Client: The target is a FimD/PapC C-terminal domain-containing protein from Gammaproteobacteria: MKFETDQRRPFQLRAQRADGAPLPFGAEVKDENDRSVGFVGQASVLYLRAEQPPTALTVQLRDGRCHIAKPTLALDASPGVCR

The starting nanobody is: DVQLVESGGGLVQAGGSLRVSCAASGRTSSIGYMGWFRQAPGKEREFVAAISRSSGSTYYADSVKGRFTISRDSAKNTVYLQMNSLKPEDTAVYYCAALDIDFPPAVGRLIMYLYWGQGTQVTVSS

Backbone model:
């Protein structure tokens, strides 16, 4: 039986809030189609799993959300800024 | 590039016990957790149990805690699920899964698991 998650690829990036603060540990991350693709881990590293590289990310916060446009999905790139 | 093969499923009477196994091969050094999910007919796949490759820490769904025990043989990259006091509601296909990062909040999160076995049927008769 083919399971949809068998086609997912791993992606990671560092990210921060607009003021430079880290994103909250454990926060859920969604892609441009509002599908859950991962979570915020230690040191504000986003751990993502998706079939295709996301083109935008939304981080779910306690009382809102912030947006990362056109993320570079690499740990050694400049941090993505979540606005 | 991680392959998982389950074995040990079958038919058992309520109150009985069954042990299922999962053998990992391929790039097993990248595995952070190995564990089990299950899916009953008409229901969503749900977390059952997982064990950390590095620390041996174990994690259980509330519905199985105290009845199921997960263990491992790291020399063979094999994980076992000992299922005791089985109930008809434990009837499901049991899937082995591997999580390739050591990140505890992801342990019970189905979307984070990239590697899956083909599943083994467990049927508990009343």
């Amino acid at each position: 039986m083919k399971f949809e998650t068998d086609q997912r690829r791993p992606f990671q990036l560092r990210a921060q809030r607009a003021d430079g603060a880290p994103l909250p540990f454990g926060a859920e991350v969604k892609d441009e189609n509002d599908r859950s693709v991962g979570f915020v881990g230690q040191a504000s590293v986003l751990y993502l799993r998706a079939e295709q590289p996301p083109t935008a990310l939304t981080v779910q916060l306690r009382d809102g959300r912030c947006h990362i446009a056109k993320p570079t999905l690499a740990l050694d790139a400049s941090p993505g800024v979540c606005r | 590039d991680v392959q998982l093969v389950e074995s040990g499923g079958g038919l058992v009477q309520a109150g009985g016990s069954l042990r299922v196994s999962c053998a990992a091969s391929g790039r097993t050094s990248s595995i952070g957790y190995m564990g089990w999910f299950r899916q009953a007919p008409g229901k969503e796949r749900e977390f059952v149990a997982a064990i950390s490759r590095s620390s041996g820490s174990t994690y259980y769904a509330d519905s199985v805690k105290g009845r199921f025990t997960i263990s491992r043989d790291s020399a063979k990259n094999t994980v076992y699920l000992q299922m005791n006091s089985l109930k008809p509601e434990d009837t499901a296909v049991y899937y082995c899964a591997a999580l390739d990062i050591d990140f505890p909040p992801a342990v019970g999160r189905l979307i984070m698991y990239l590697y899956w076995g083909q599943g083994t049927q467990v049927t508990v008769s009343s």

Consultant: All structures and binding outcomes here are computed predictions, not measurements.

Client: Numbering sequentially along each chain, the first trial is D100S in the binder's CDR3 loop. Asp100 forms a salt bridge with target Arg49. What happens?

Consultant: Computed binding goes down sharply, and no reliable pose emerges. Short, neutral serine probably cannot replace the charge pairing.

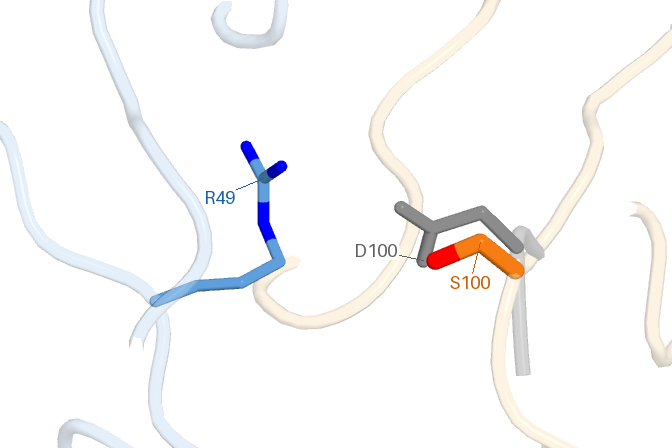
D100S beside target Arg49, with the old side chain gray, the new one orange and the target blue. In every panel, a dashed line is a polar contact in that particular model; a bond that most other predictions lack is treated as absent in the text.

Client: What about Y113K with L114F? Tyr113 grazes target Thr5, while Leu114 rests against target Arg8, Pro10 and Arg49.

Consultant: The modelled interface deteriorates badly, leaving the binder's placement uncertain. A rigid ring may fit leucine's space poorly, though the lysine could also matter.

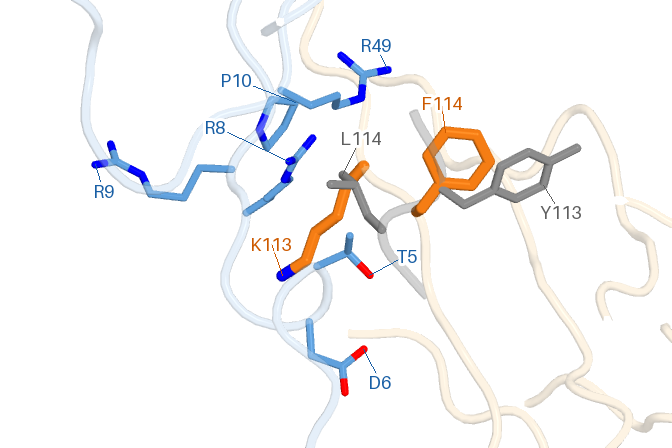
L114F and Y113K overlaid on the earlier pose, near target Thr5, Arg8, Pro10 and Arg49.

Client: And L110V with Y113F? Both original residues touch target Thr5, Tyr113 only lightly.

Consultant: This pair is expected to hurt greatly. With no dependable pose, contacts cannot explain why such conservative substitutions cost so much.

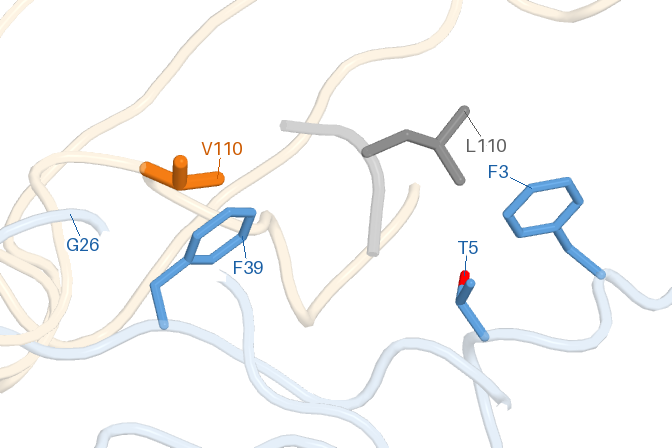
L110V overlaid on the earlier pose, near target Phe3 and Thr5.

Client: L110I and L114I swap in isomers where the leucines meet target Thr5 and the Arg8, Pro10 and Arg49 patch, respectively.

Consultant: The variant is predicted to bind far more weakly, without a clear pose. Isoleucine branches nearer the backbone, so shape may matter beyond hydrophobicity.

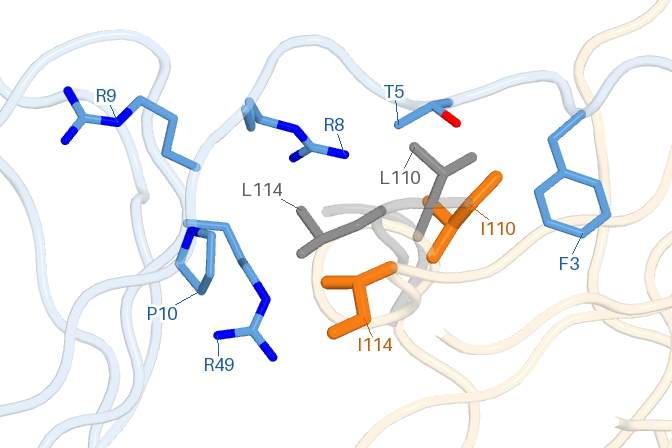
L114I and L110I near target Thr5, Arg8, Pro10 and Arg49.

Client: Next is I111G with L114W. Ile111 touches target Arg8, Ser36 and Val37, and its backbone hydrogen-bonds to Arg8, which Leu114 also contacts.

Consultant: That is computed to be very unfavorable, and the binding geometry is unresolved. Glycine may sacrifice packing and loosen the loop, while tryptophan may crowd its neighbors.

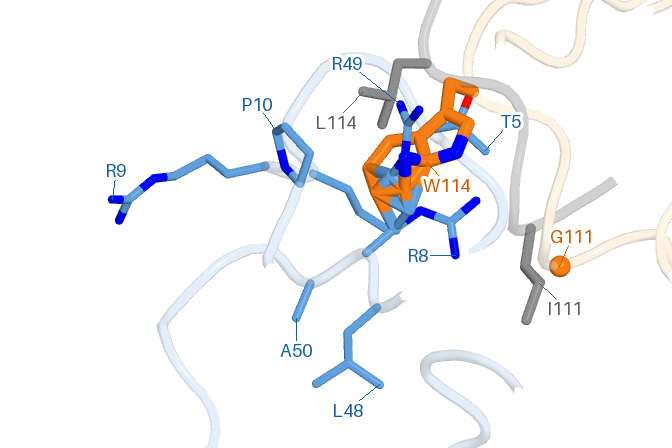
L114W and I111G near target Arg8, Pro10 and Arg49.

Client: How do I111V and L114R fare, at those same two contacts with target Arg8?

Consultant: Computed binding falls steeply, with no trustworthy pose. The new arginine may be repelled by target Arg8 and Arg49, and valine offers less packing surface.

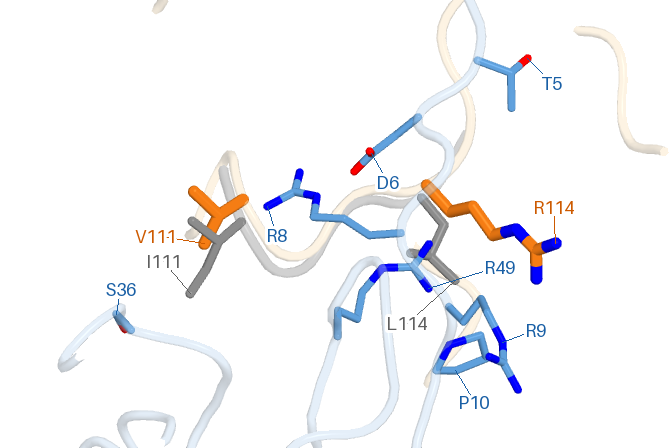
I111V and L114R near target Arg8, Ser36 and Arg49.

Client: Then I111Y with M112F? Ile111 lies against target Arg8, Ser36 and Val37. Met112 touches target Phe39, Tyr47 and Arg49, with a backbone hydrogen bond to Arg49.

Consultant: The modelled interface deteriorates, and the new contacts are uncertain. Adjacent aromatic rings may be hard to accommodate here, but neither is tested alone.

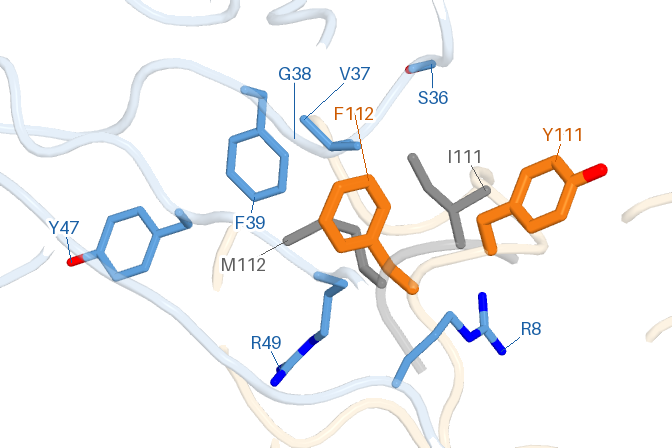
M112F and I111Y near target Arg8, Val37, Phe39, Tyr47 and Arg49.

Client: What of P105R with L114Y? Binder Pro105 sits against target Phe25, and Leu114 against target Pro10 and the nearby arginines.

Consultant: Much weaker binding is predicted, with no settled pose. Losing proline's rigidity or enlarging residue 114 could be responsible.

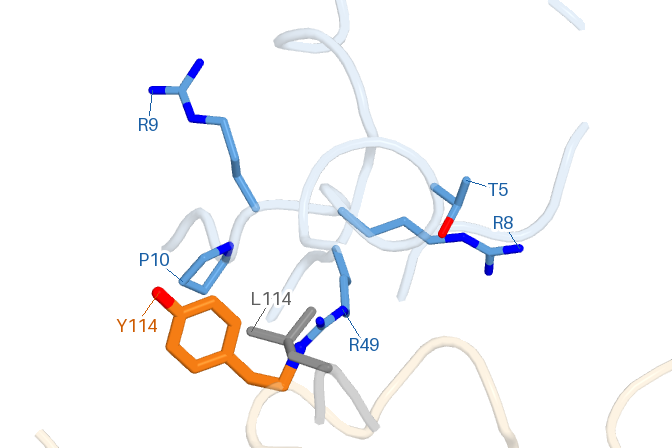
L114Y near target Arg8, Pro10 and Arg49.

Client: And L114Y at that same patch, combined with I101Y? Binder Ile101 contacts Tyr47 on a target strand.

Consultant: The combination is expected to hurt severely, and the binder cannot be placed reliably. The shared L114Y is a suspect, although extra bulk at 101 may contribute.

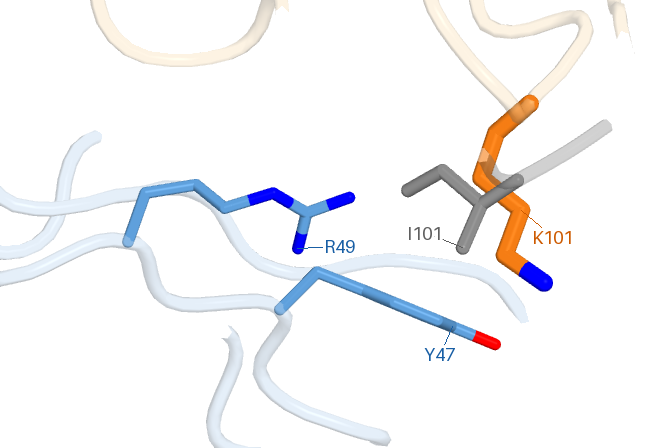
I101K near target Tyr47 and Arg49.

Client: Between those two L114Y trials comes I101K with L110E, replacing residues that touch target Tyr47 and Thr5. How does it fare?

Consultant: Computed binding goes down, leaving the pose in doubt. Both substitutions put charges at hydrophobic contacts, and lysine may sit unfavorably near target Arg49. Neither this pair nor I101Y with L114Y is kept.

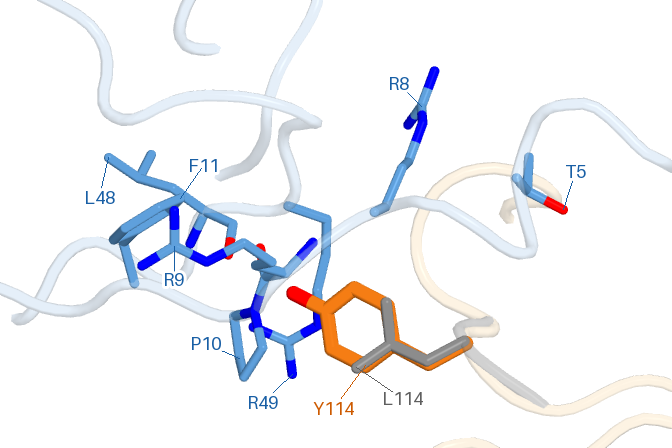
L114Y, from the pair with I101Y, overlaid on the earlier pose near target Arg8, Pro10 and Arg49.

Client: What about Y113K with L114I, changing the light touch on target Thr5 and the packing around target Pro10?

Consultant: They are computed to be strongly unfavorable, with no convincing pose. Each also appears in an earlier losing pair, so either could be responsible. The starting design remains the running best.

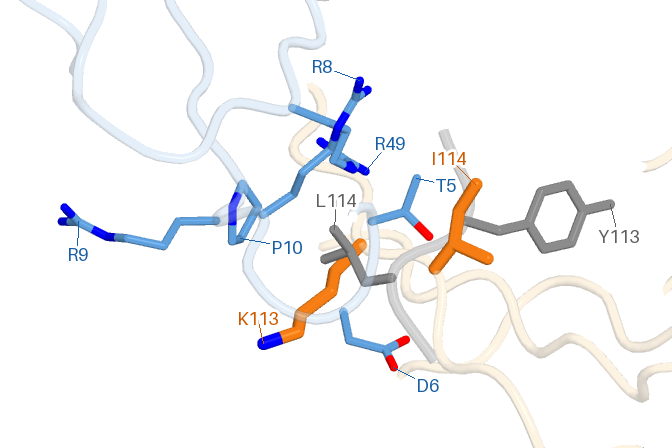
L114I and Y113K overlaid on the earlier pose, near target Thr5, Arg8, Pro10 and Arg49.

Client: Next come I101L and L110Y, where Ile101 meets target Tyr47 and Leu110 meets target Thr5.

Consultant: The modelled interface improves, and both enter the running best. Leu101 keeps target Tyr47 and also reaches Arg49, while Tyr110 has no consistent target contact. Leucine's extra reach may help, but the pair does not isolate it.

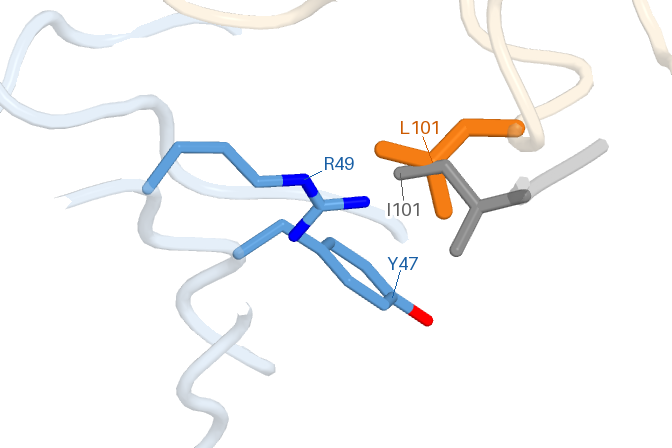
I101L near target Tyr47 and Arg49.

Client: On that design, what does I111F do alone? Ile111 touches target Arg8, Ser36 and Val37.

Consultant: It is predicted to bind more tightly and is carried forward. Phe111 keeps those partners and adds target Phe39, which binder Ala106 now touches too. Binder Arg109 loses a hydrogen bond to target Ser36, and Met112 loses target Tyr47. The larger hydrophobic surface plausibly outweighs those losses.

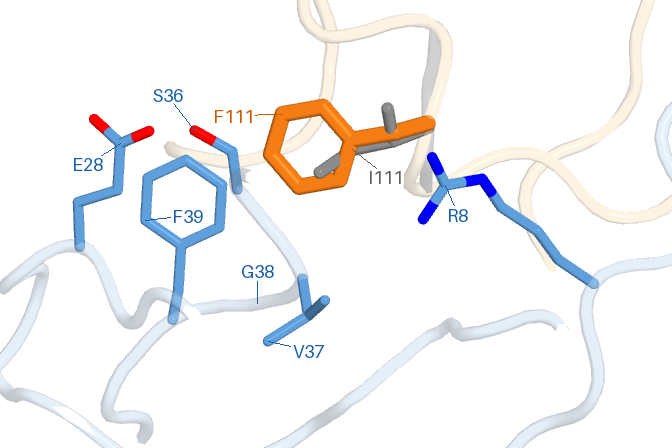
I111F near target Arg8, Ser36, Val37 and Phe39.

Client: And A106Y with L114V? Ala106 contacts target Phe39, and Leu114 still meets target Arg8, Pro10 and Arg49.

Consultant: Computed binding drops far below the running best, with no reliable placement. Tyrosine may be too large at 106, or valine too short at 114.

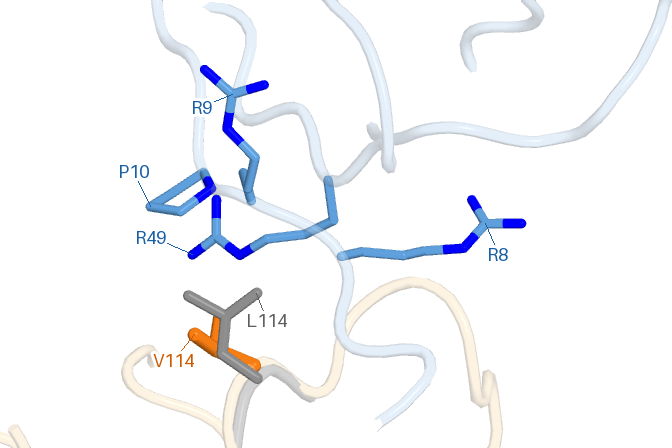
L114V near target Arg8, Pro10 and Arg49.

Client: What about L101I with F103L? Leu101 touches target Tyr47 and Arg49, and Phe103 covers target Phe25, Phe39 and Gly41.

Consultant: The pair is expected to help, giving a new running best. The restored Ile101 touches only target Tyr47, while Leu103 spans target Phe25 and Tyr47. Binder Arg109 regains its hydrogen bond to target Ser36, though Phe111 loses target Phe39 and Leu114 loses target Arg8. A smaller residue at 103 may let the loop settle differently, but the two effects cannot be separated.

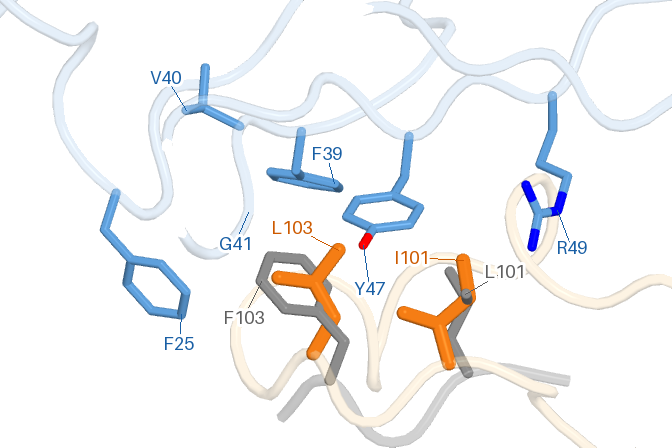
F103L and L101I near target Phe25, Phe39, Tyr47 and Arg49.

Client: And F111L with L114P? Phe111 contacts target Arg8, Ser36 and Val37, and Leu114 contacts target Pro10 and Arg49.

Consultant: The modelled interface deteriorates greatly. Leu111 keeps only target Arg8, and Pro114 just brushes target Arg49. Binder Met112 gains target Gly38, but Arg49 loses both its salt bridge with Asp100 and its hydrogen bond with the Met112 backbone. Proline may distort the loop while leucine covers less surface.

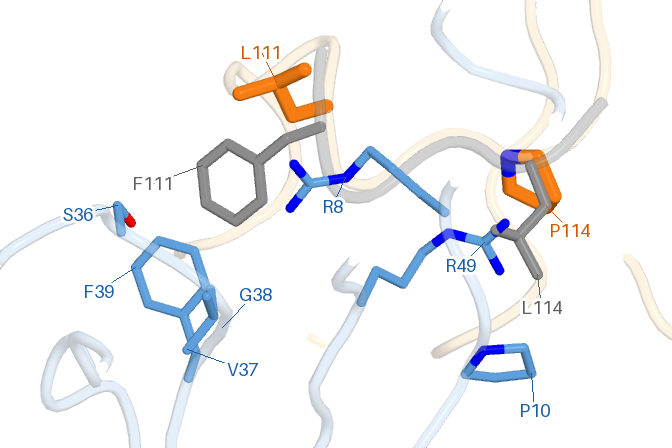
F111L and L114P near target Arg8, Pro10, Ser36, Val37 and Arg49.

Client: Which design is best overall?

Consultant: The one carrying F103L, L110Y and I111F, with Ile101 restored. Its interface is confidently modelled and predicted to be far better than the starting one: DVQLVESGGGLVQAGGSLRVSCAASGRTSSIGYMGWFRQAPGKEREFVAAISRSSGSTYYADSVKGRFTISRDSAKNTVYLQMNSLKPEDTAVYYCAALDIDLPPAVGRYFMYLYWGQGTQVTVSS

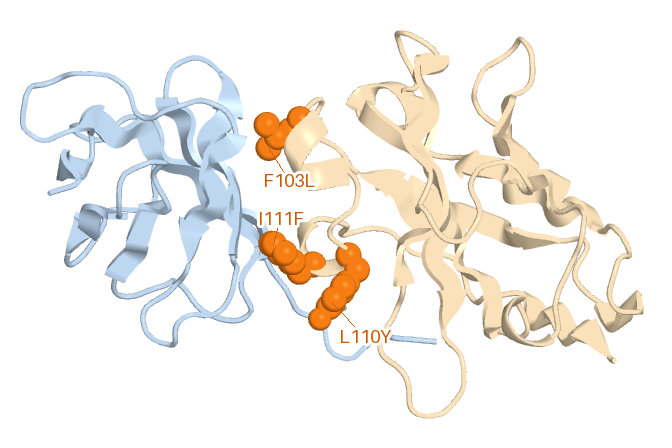
The final complex, with the target pale blue, the binder pale orange and side chains that differ from the start as orange spheres.

Client: What does this target want from a binder?

Consultant: The predictions favor a largely hydrophobic CDR3 with polar anchors. Binder Asp100 and the Met112 backbone hold target Arg49, while binder Arg109 pairs with target Glu28 and Ser36. Nonpolar Ile101, Leu103, Pro105, Ala106 and Met112 cover the target's aromatic Phe25, Phe39 and Tyr47. Binder Tyr110 meets target Thr5 in this model, and framework Arg45, Tyr95 and Trp116 contact target Phe3.

Single substitutions give the clearest support to an acidic side chain at 100 and to phenylalanine at 111, against target Arg8, Ser36 and Val37. The predictions also favor keeping leucine at 114, against target Pro10 and Arg49. Aromatic, beta-branched, arginine and proline replacements all fare much worse there, although always alongside another substitution. They likewise argue against placing charges at 101 and 110 together, or disturbing the bonds to target Arg49.